The target is 7,8-dihydroneopterin aldolase from a Flavobacteriales bacterium.

Target sequence: MGKINLRNLRFYSFHGCFDEETKIGSKYLVDVCVEGDFKVAEKKDKLDQTVDYVELSDIVALEMNIPSKLIEHVANRVLNAVLNRWKKIKVATITIKKLNPPMNEYVESVDYTISLNQSTFK

Starting nanobody, numbered sequentially along the chain: QVQLVESGGGSVQAGGSLRLSCAASGRINSSYHMAWFRQAPGKERENVAVILARTGYTYYAESVKGRFTISRDNAKNTVYLQMNSLKPEDTAVYYCAAFPSASSSGSYANFKFYWGQGTQVTVSS

Backbone model:
Amino acid sequence: MGKINLRNLRFYSFHGCFDEETKIGSKYLVDVCVEGDFKVAEKKDKLDQTVDYVELSDIVALEMNIPSKLIEHVANRVLNAVLNRWKKIKVATITIKKLNPPMNEYVESVDYTISLNQSTFK
Amino acid sequence: QVQLVESGGGSVQAGGSLRLSCAASGRINSSYHMAWFRQAPGKERENVAVILARTGYTYYAESVKGRFTISRDNAKNTVYLQMNSLKPEDTAVYYCAAFPSASSSGSYANFKFYWGQGTQVTVSS
């Protein structure tokens, strides 16, 4: 089983429940990992046998640009889109990190991580 | 300096068809993802269809899958939404949207969708 990782994709997006978050926006870092059987791509050097990571990043960017109240909802949208796009992915994992969240504490970031299996996602 | 102009909206009976067009001007080219959104009265704007810039891959909201088709004509800088088997639930203002591909973006992608003005689609029962 091979893994393709996109690390620290950088977005400025408008997710959240507060007017400051939805009007001013925040910085986000996104990691995506897709796991599947890429043996044919490894041996045959064929792009259609793997996950094109440029297209993967485009899907993440599109979903990150649709504002939502919860980063959990965004994470779910991204994984559903990725799993629908490539049926050979067996597991997809995303972490969405919101930098400098509007809190009273000295927290640098809040993140959400979820994995979905191709066999159980809908 | 990007402008999107929708056309093709109107009234149609349930089961009918309409084709929306979105003419793009300015610096929109094959590097931009294109999408259609819609907003019914009292509801939030929702994504209906997307066509990705580089690969031309399309995907759709579940509620329209199999009935709507997004396409683009790069020579005319135009995106289309073919809407078949229309239902009263499809009644909404339809918006064309564009945003740059991640492969053409900077370090922190600070992009908003470029939006058209919208075109009304009304489906009567």

Every structure and effect described here is a computer prediction, and binding has not been measured.

## Design 1

Problem: What does the swap Y57S in the binder's CDR2 do?

Solution: It is expected to make little difference, so the starting design remains the running best. Y57 rests against target R85. Serine keeps that contact and forms hydrogen bonds with target E55 and R85. The aromatic ring seems dispensable, yet the added bonds bring no evident gain.

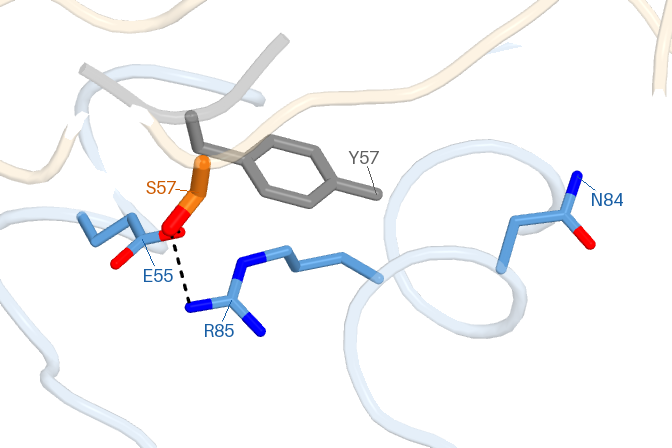
Y57S is shown with the old side chain in gray, the new one in orange, and target E55, N84 and R85 in blue. Each close-up shows one of several predicted models, with close polar atoms joined by dashes; the discussion ignores those that don't recur across predictions.

## Design 2

Problem: How does the binder fare with T55N in CDR2 and S101D in CDR3?

Solution: The pair is expected to hurt and is dropped. Beforehand, T55 lies against target E55, and S101 hydrogen-bonds to target D58. The variant cannot be placed reliably, so its contacts are unknown. An aspartate beside D58 could be repelled, but neither swap is tested alone.

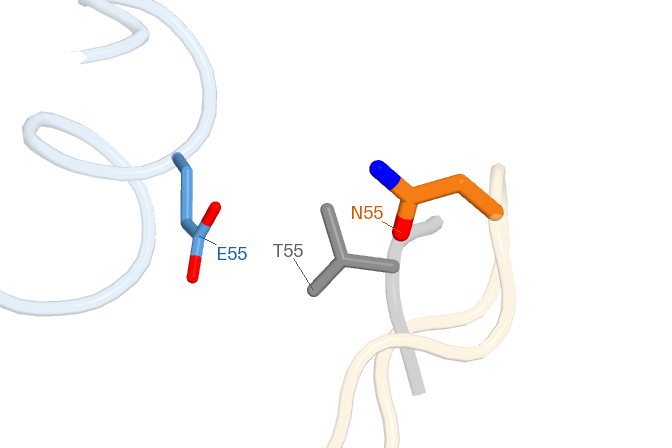
T55N is shown beside target E55.

## Design 3

Problem: What follows from L52K in the binder's CDR2?

Solution: Lysine is expected to hurt badly, and leucine stays. L52 sits against target E55, whereas the variant has no dependable binding position. Although lysine could in principle pair with glutamate, this spot may need a nonpolar side chain against the carbon portion of E55.

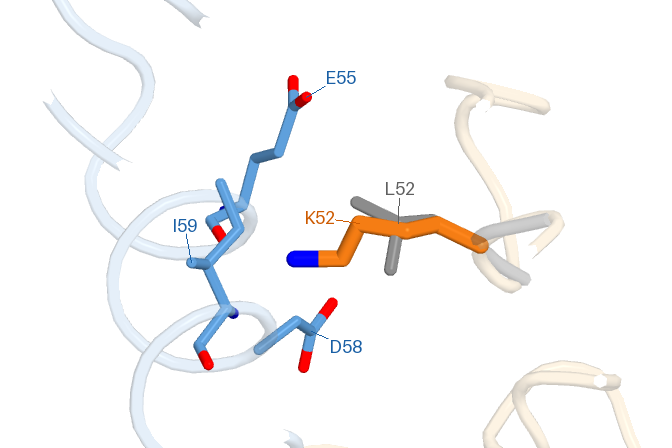
L52K is overlaid on the earlier design's pose, with target E55, D58 and I59.

## Design 4

Problem: The binder takes Y57W in CDR2 and F99Y in CDR3. What is the effect?

Solution: No real change is expected, and neither swap is kept. W57 leans on target R85 as the tyrosine does. Y99 preserves the phenylalanine's contact with target L62, and its hydroxyl allows a hydrogen bond to the backbone of target D58. Together, these aromatic replacements appear to be tolerated without improving the fit.

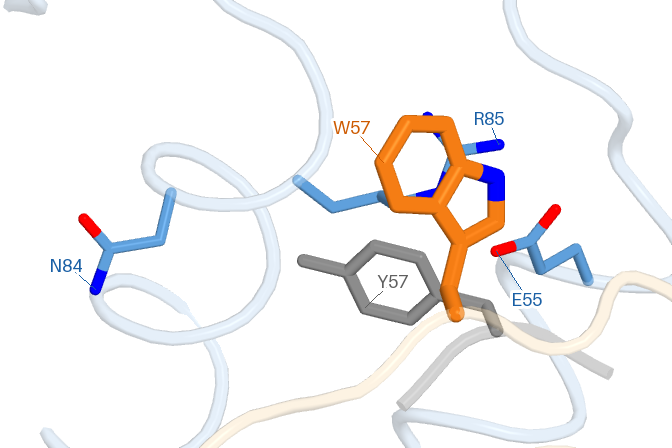
Y57W appears with target E55, N84 and R85.

## Design 5

Problem: What does F111L in the binder's CDR3 do?

Solution: This swap is expected to help greatly, and it gives a new running best. F111 presses against target A61 and N65, while L111 instead hydrogen-bonds to N65 through its backbone. Elsewhere, binder N47 reaches target I66, binder L52 reaches target I59, and binder Y57 bonds to the backbone of target N84. Removing the bulky ring may let the whole binder settle more comfortably.

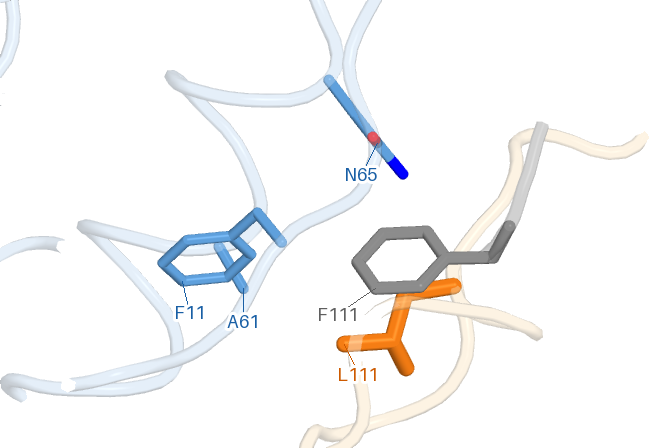
F111L is drawn with target F11, A61 and N65.

## Design 6

Problem: With L111 in place, how does A109L in the binder's CDR3 fare?

Solution: It is expected to hurt considerably and is discarded. In the running best, A109 has no consistent partner. L109 touches target F11 and pairs its backbone with those of target R10 and Y12. However, binder F99 loses target A61 and N65, and binder F113 loses target I66. Fitting leucine against the strand may draw CDR3 away from the helix.

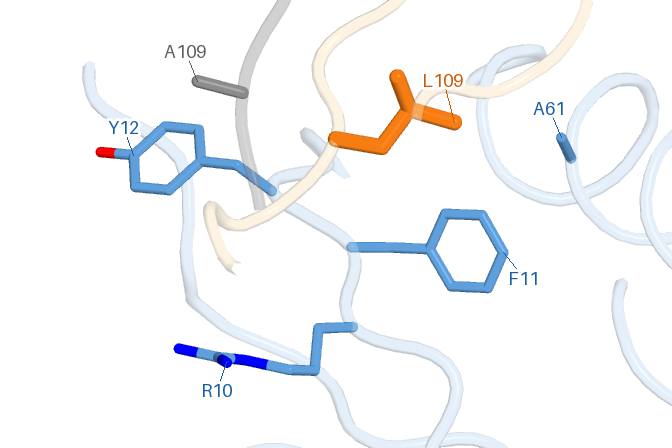
A109L is shown with target R10, F11, Y12 and A61.

## Design 7

Problem: What happens with S107D in the binder's CDR3?

Solution: Aspartate is expected to hurt a great deal, so serine stays. S107 only grazes target R10, while D107 lies against it and forms a salt bridge. The binder also shifts: its framework E44 gains hydrogen bonds to target S68 and H73, but its N47, L52 and R54 lose target I66, I59 and V54, respectively. The charge pair seems to come at the cost of nonpolar packing.

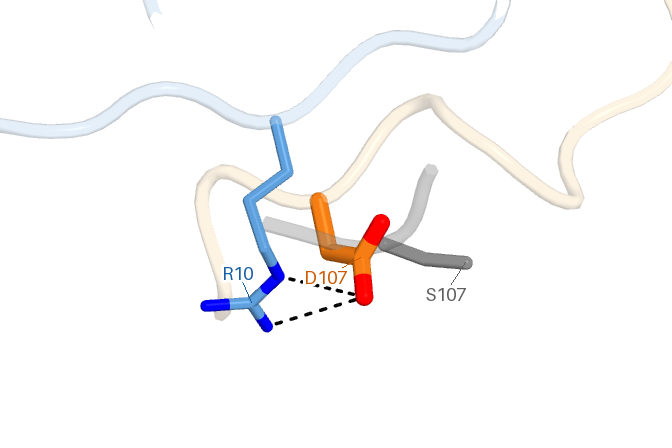
S107D appears beside target R10.

## Design 8

Problem: What comes of combining the binder swaps Y57N in CDR2 and S101I in CDR3?

Solution: Together they are expected to hurt severely, and both are dropped. In the running best, Y57 contacts target R85 and bonds to the backbone of target N84, while S101 bonds to target D58. No trustworthy arrangement emerges for the variant. Isoleucine lacks the hydroxyl that suits D58, which may matter, though the two effects cannot be separated.

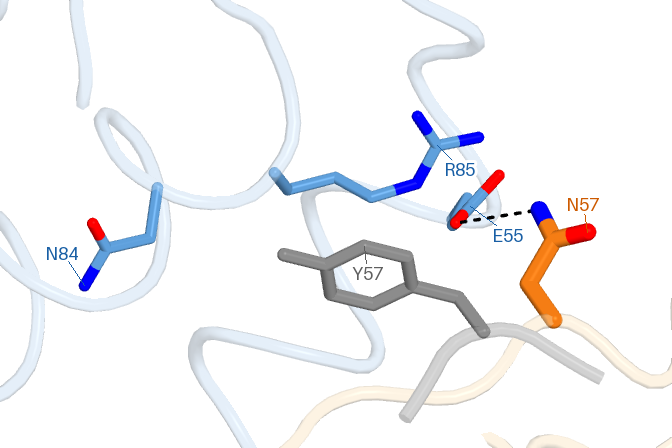
Y57N is drawn with target E55, N84 and R85.

## Design 9

Problem: How does the binder respond to T55S in CDR2 with F99L in CDR3?

Solution: The pair is expected to help, and both swaps join L111 in the running best. Like threonine, S55 touches and hydrogen-bonds to target E55. L99 keeps the phenylalanine's contacts with target L62 and N65 but gives up A61, and binder Y59 gains target E63. Smaller side chains of similar chemistry may ease the fit, although neither swap can be credited alone.

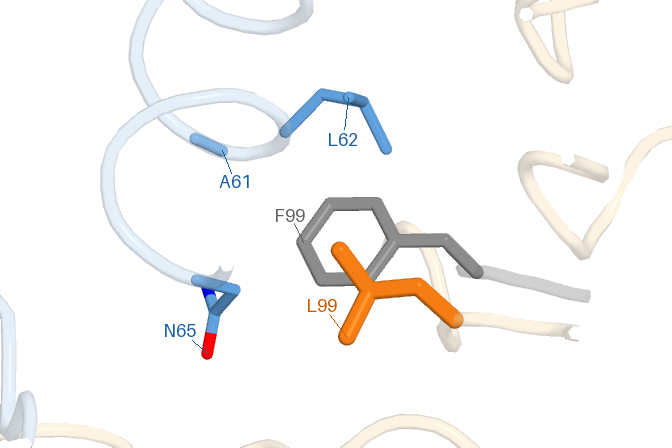
F99L is shown with target A61, L62 and N65.

## Design 10

Problem: What do S55Y and L99N do at those same binder positions?

Solution: They are expected to hurt substantially and are not kept. Y55 still touches target E55, but its hydrogen bond goes to target D52, which it also lies against. N99 hardly reaches target L62 and N65, where leucine sits closely, and binder Y59 loses its packing against target E63. Extra bulk at 55, lost nonpolar contact at 99, or both could be responsible.

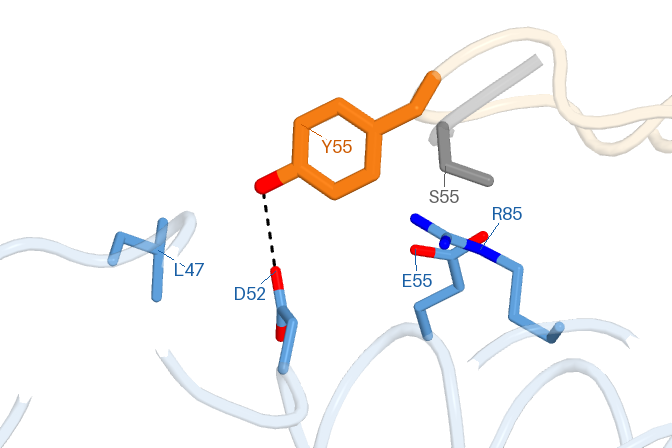
S55Y appears with target L47, D52, E55 and R85.

## Design 11

Problem: What is the effect of L111V in the binder's CDR3?

Solution: Valine is expected to help, and it enters the running best alongside S55 and L99. By this stage L111 only brushes target N65, and V111 does the same, so the contacts do not explain the gain. The progression from phenylalanine to leucine to valine suggests that less bulk suits this position.

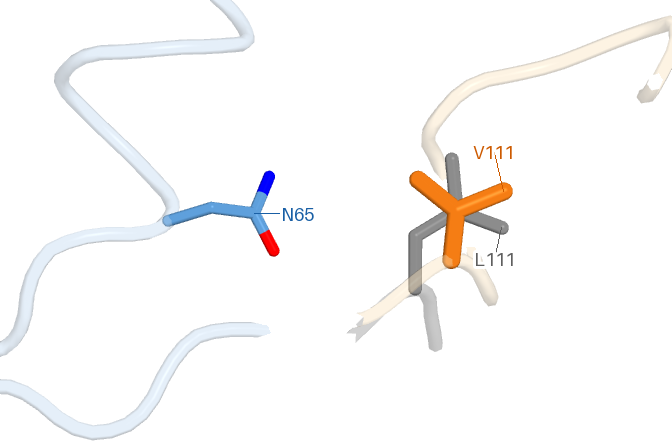
L111V is drawn beside target N65.

## Design 12

Problem: How does L52N in the binder's CDR2 turn out?

Solution: The swap is expected to hurt badly and is rejected. L52 nestles against target E55 and I59, but with asparagine the binder's placement becomes uncertain. As with lysine, a polar group is probably a poor substitute for leucine beside the nonpolar side chain of target I59.

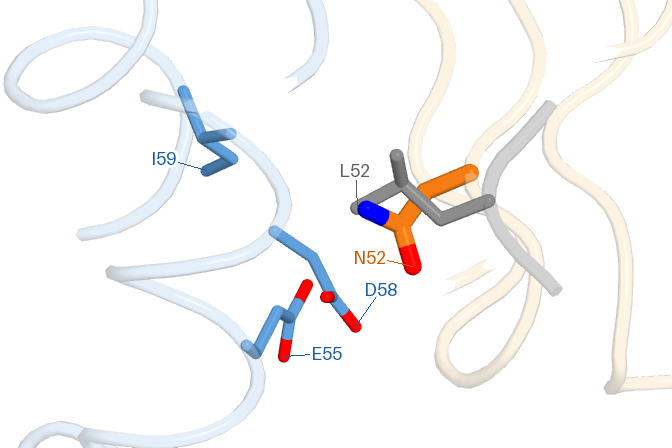
L52N is shown with target E55, D58 and I59.

## Design 13

Problem: What happens when the binder carries L52F in CDR2 and F113Y in CDR3?

Solution: This combination is expected to hurt greatly, leaving the running best unchanged. F52 adds target L62 to the leucine's partners, E55 and I59. Y113 keeps target N65 and hydrogen-bonds to it, but lacks the contact F113 makes with L62. New bonds form to target D58, while binder S55 and L99 lose packing against target E55 and N65, respectively. Either larger side chain may crowd the helix.

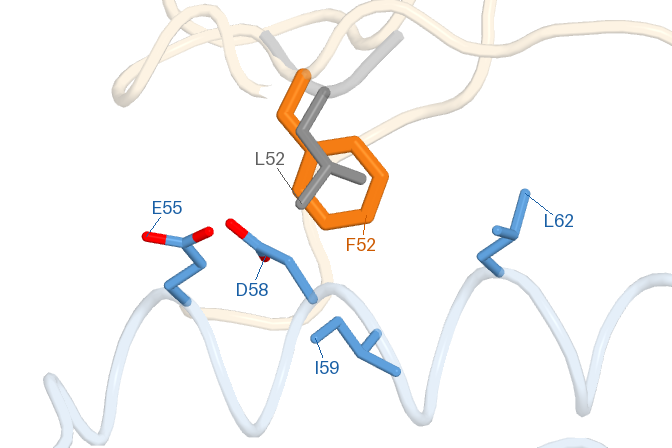
L52F appears with target E55, D58, I59 and L62.

## Design 14

Problem: What does Y59W in the binder's CDR2 do?

Solution: Tryptophan is expected to hurt considerably, so tyrosine stays. Y59 hydrogen-bonds to target E63 and lies against both E63 and A81. W59 keeps the bond but packs against target I59 and L62 instead. The larger ring may not fit the tyrosine's niche, though the contacts alone hardly account for so large a loss.

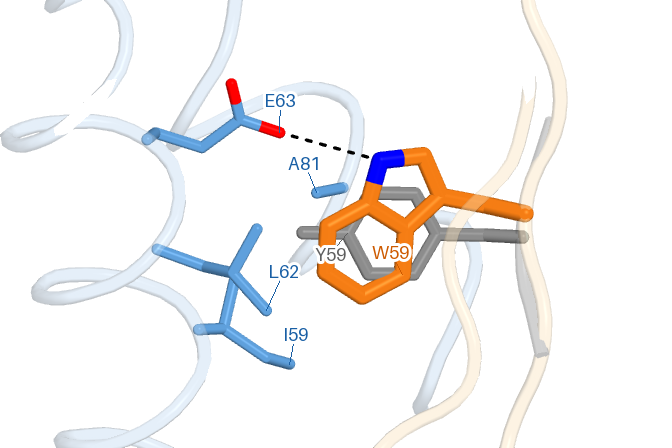
Y59W is drawn with target I59, L62, E63 and A81.

## Design 15

Problem: How does the binder fare with S55N in CDR2 and L99F in CDR3?

Solution: These swaps are expected to hurt a great deal and are dropped. N55 keeps the serine's hydrogen bond to target E55 without its close packing, and F99 retains target L62 but not N65. The binder shifts, losing its N47 contact with target I66 and its Y59 bond to target E63. This fits a preference for compact side chains here, without showing which position matters more.

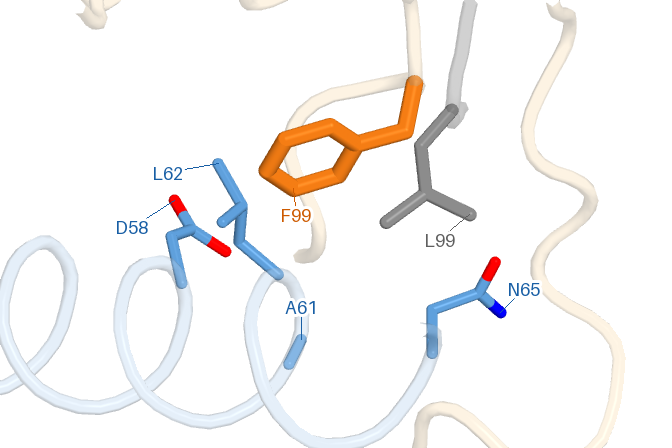
L99F is shown with target D58, A61, L62 and N65.

## Design 16

Problem: What follows from H33N in the binder's CDR1?

Solution: The expected effect is about neutral, and H33 is retained. Both side chains lie against target D58 and L62, and asparagine adds a hydrogen bond to D58. Nearby, binder R54 gains packing against target E55 as binder S55 loses it. Asparagine appears to fill much the same role as histidine.

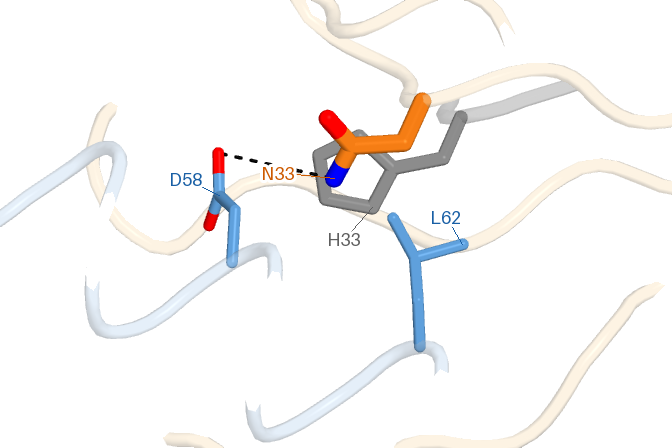
H33N appears with target D58 and L62.

## Design 17

Problem: What is the effect of K112I in the binder's CDR3?

Solution: It is expected to hurt, and lysine is kept. K112 merely skims target N65, and I112 makes similarly faint contact with target F14. Binder Y108 and F113 even gain packing, so the contacts leave this result unexplained.

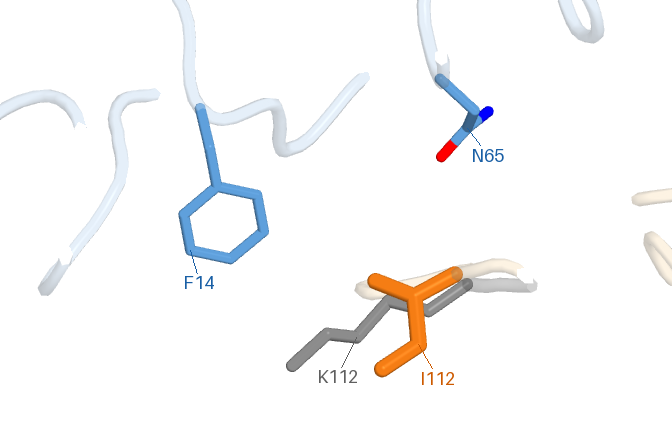
K112I is drawn with target F14 and N65.

## Design 18

Problem: What do S55I and Y57Q do together in the binder's CDR2?

Solution: The pair is expected to hurt severely and is discarded. S55 touches and hydrogen-bonds to target E55, and Y57 rests on target R85, but the variant cannot be positioned with any certainty. Isoleucine's side chain cannot make the serine's bond, a plausible cause, although Y57Q may contribute.

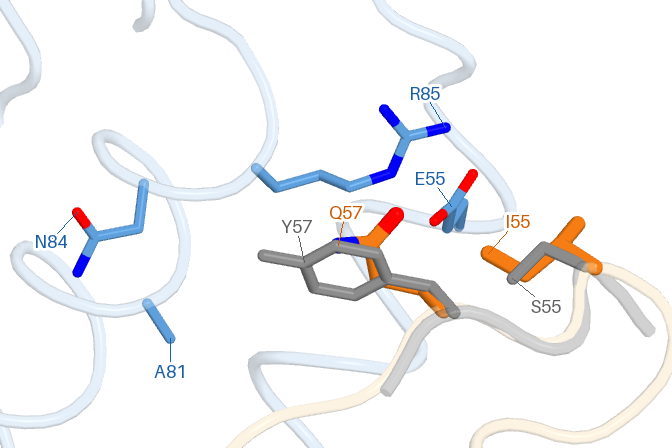
S55I and Y57Q are overlaid on the earlier design's pose, with target E55, A81, N84 and R85.

## What the predictions favor

The overall best is design 11, which carries T55S, F99L and F111V. These swaps together are expected to help greatly relative to the start, and the interface is predicted with confidence.

Final nanobody: QVQLVESGGGSVQAGGSLRLSCAASGRINSSYHMAWFRQAPGKERENVAVILARSGYTYYAESVKGRFTISRDNAKNTVYLQMNSLKPEDTAVYYCAALPSASSSGSYANVKFYWGQGTQVTVSS

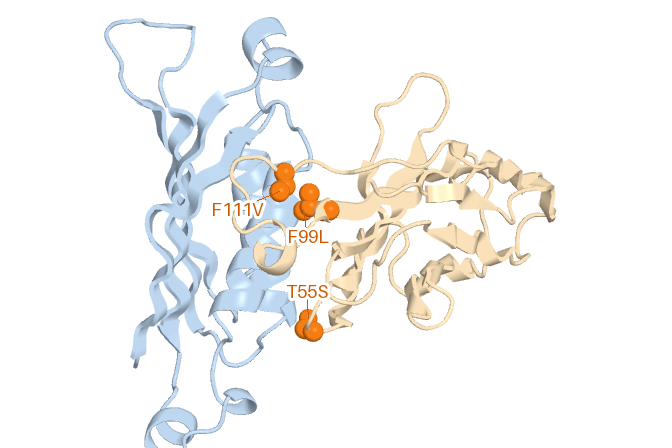
The final complex shows the target in pale blue, the binder in pale orange, and the side chains that differ from the start as orange spheres.

The modelled interface centers on the target helix running from V54 to N65. Binder H33, V50, L99 and F113 gather around target L62, while framework F37 and N47 cover target I66. Binder Y108 bonds to target D58 and touches target F11, and binder A109 pairs with the backbone of target Y12.

On the binder, the predictions favor leucine at 52 against target E55 and I59, tyrosine at 59 against target E63 and A81, and small side chains in CDR3: serine at 107, alanine at 109 and valine at 111. They also favor serine at 55 and leucine at 99, though that evidence comes only from paired swaps. Positions 33 and 57 tolerate some variation.

They argue against polar or charged side chains at binder position 52, added bulk at 59 or 109, aspartate at 107 and isoleucine at 112, and more tentatively against replacing binder S101. Above all, they favor compact, largely nonpolar packing along the helix over extra hydrogen bonds or salt bridges that disturb it.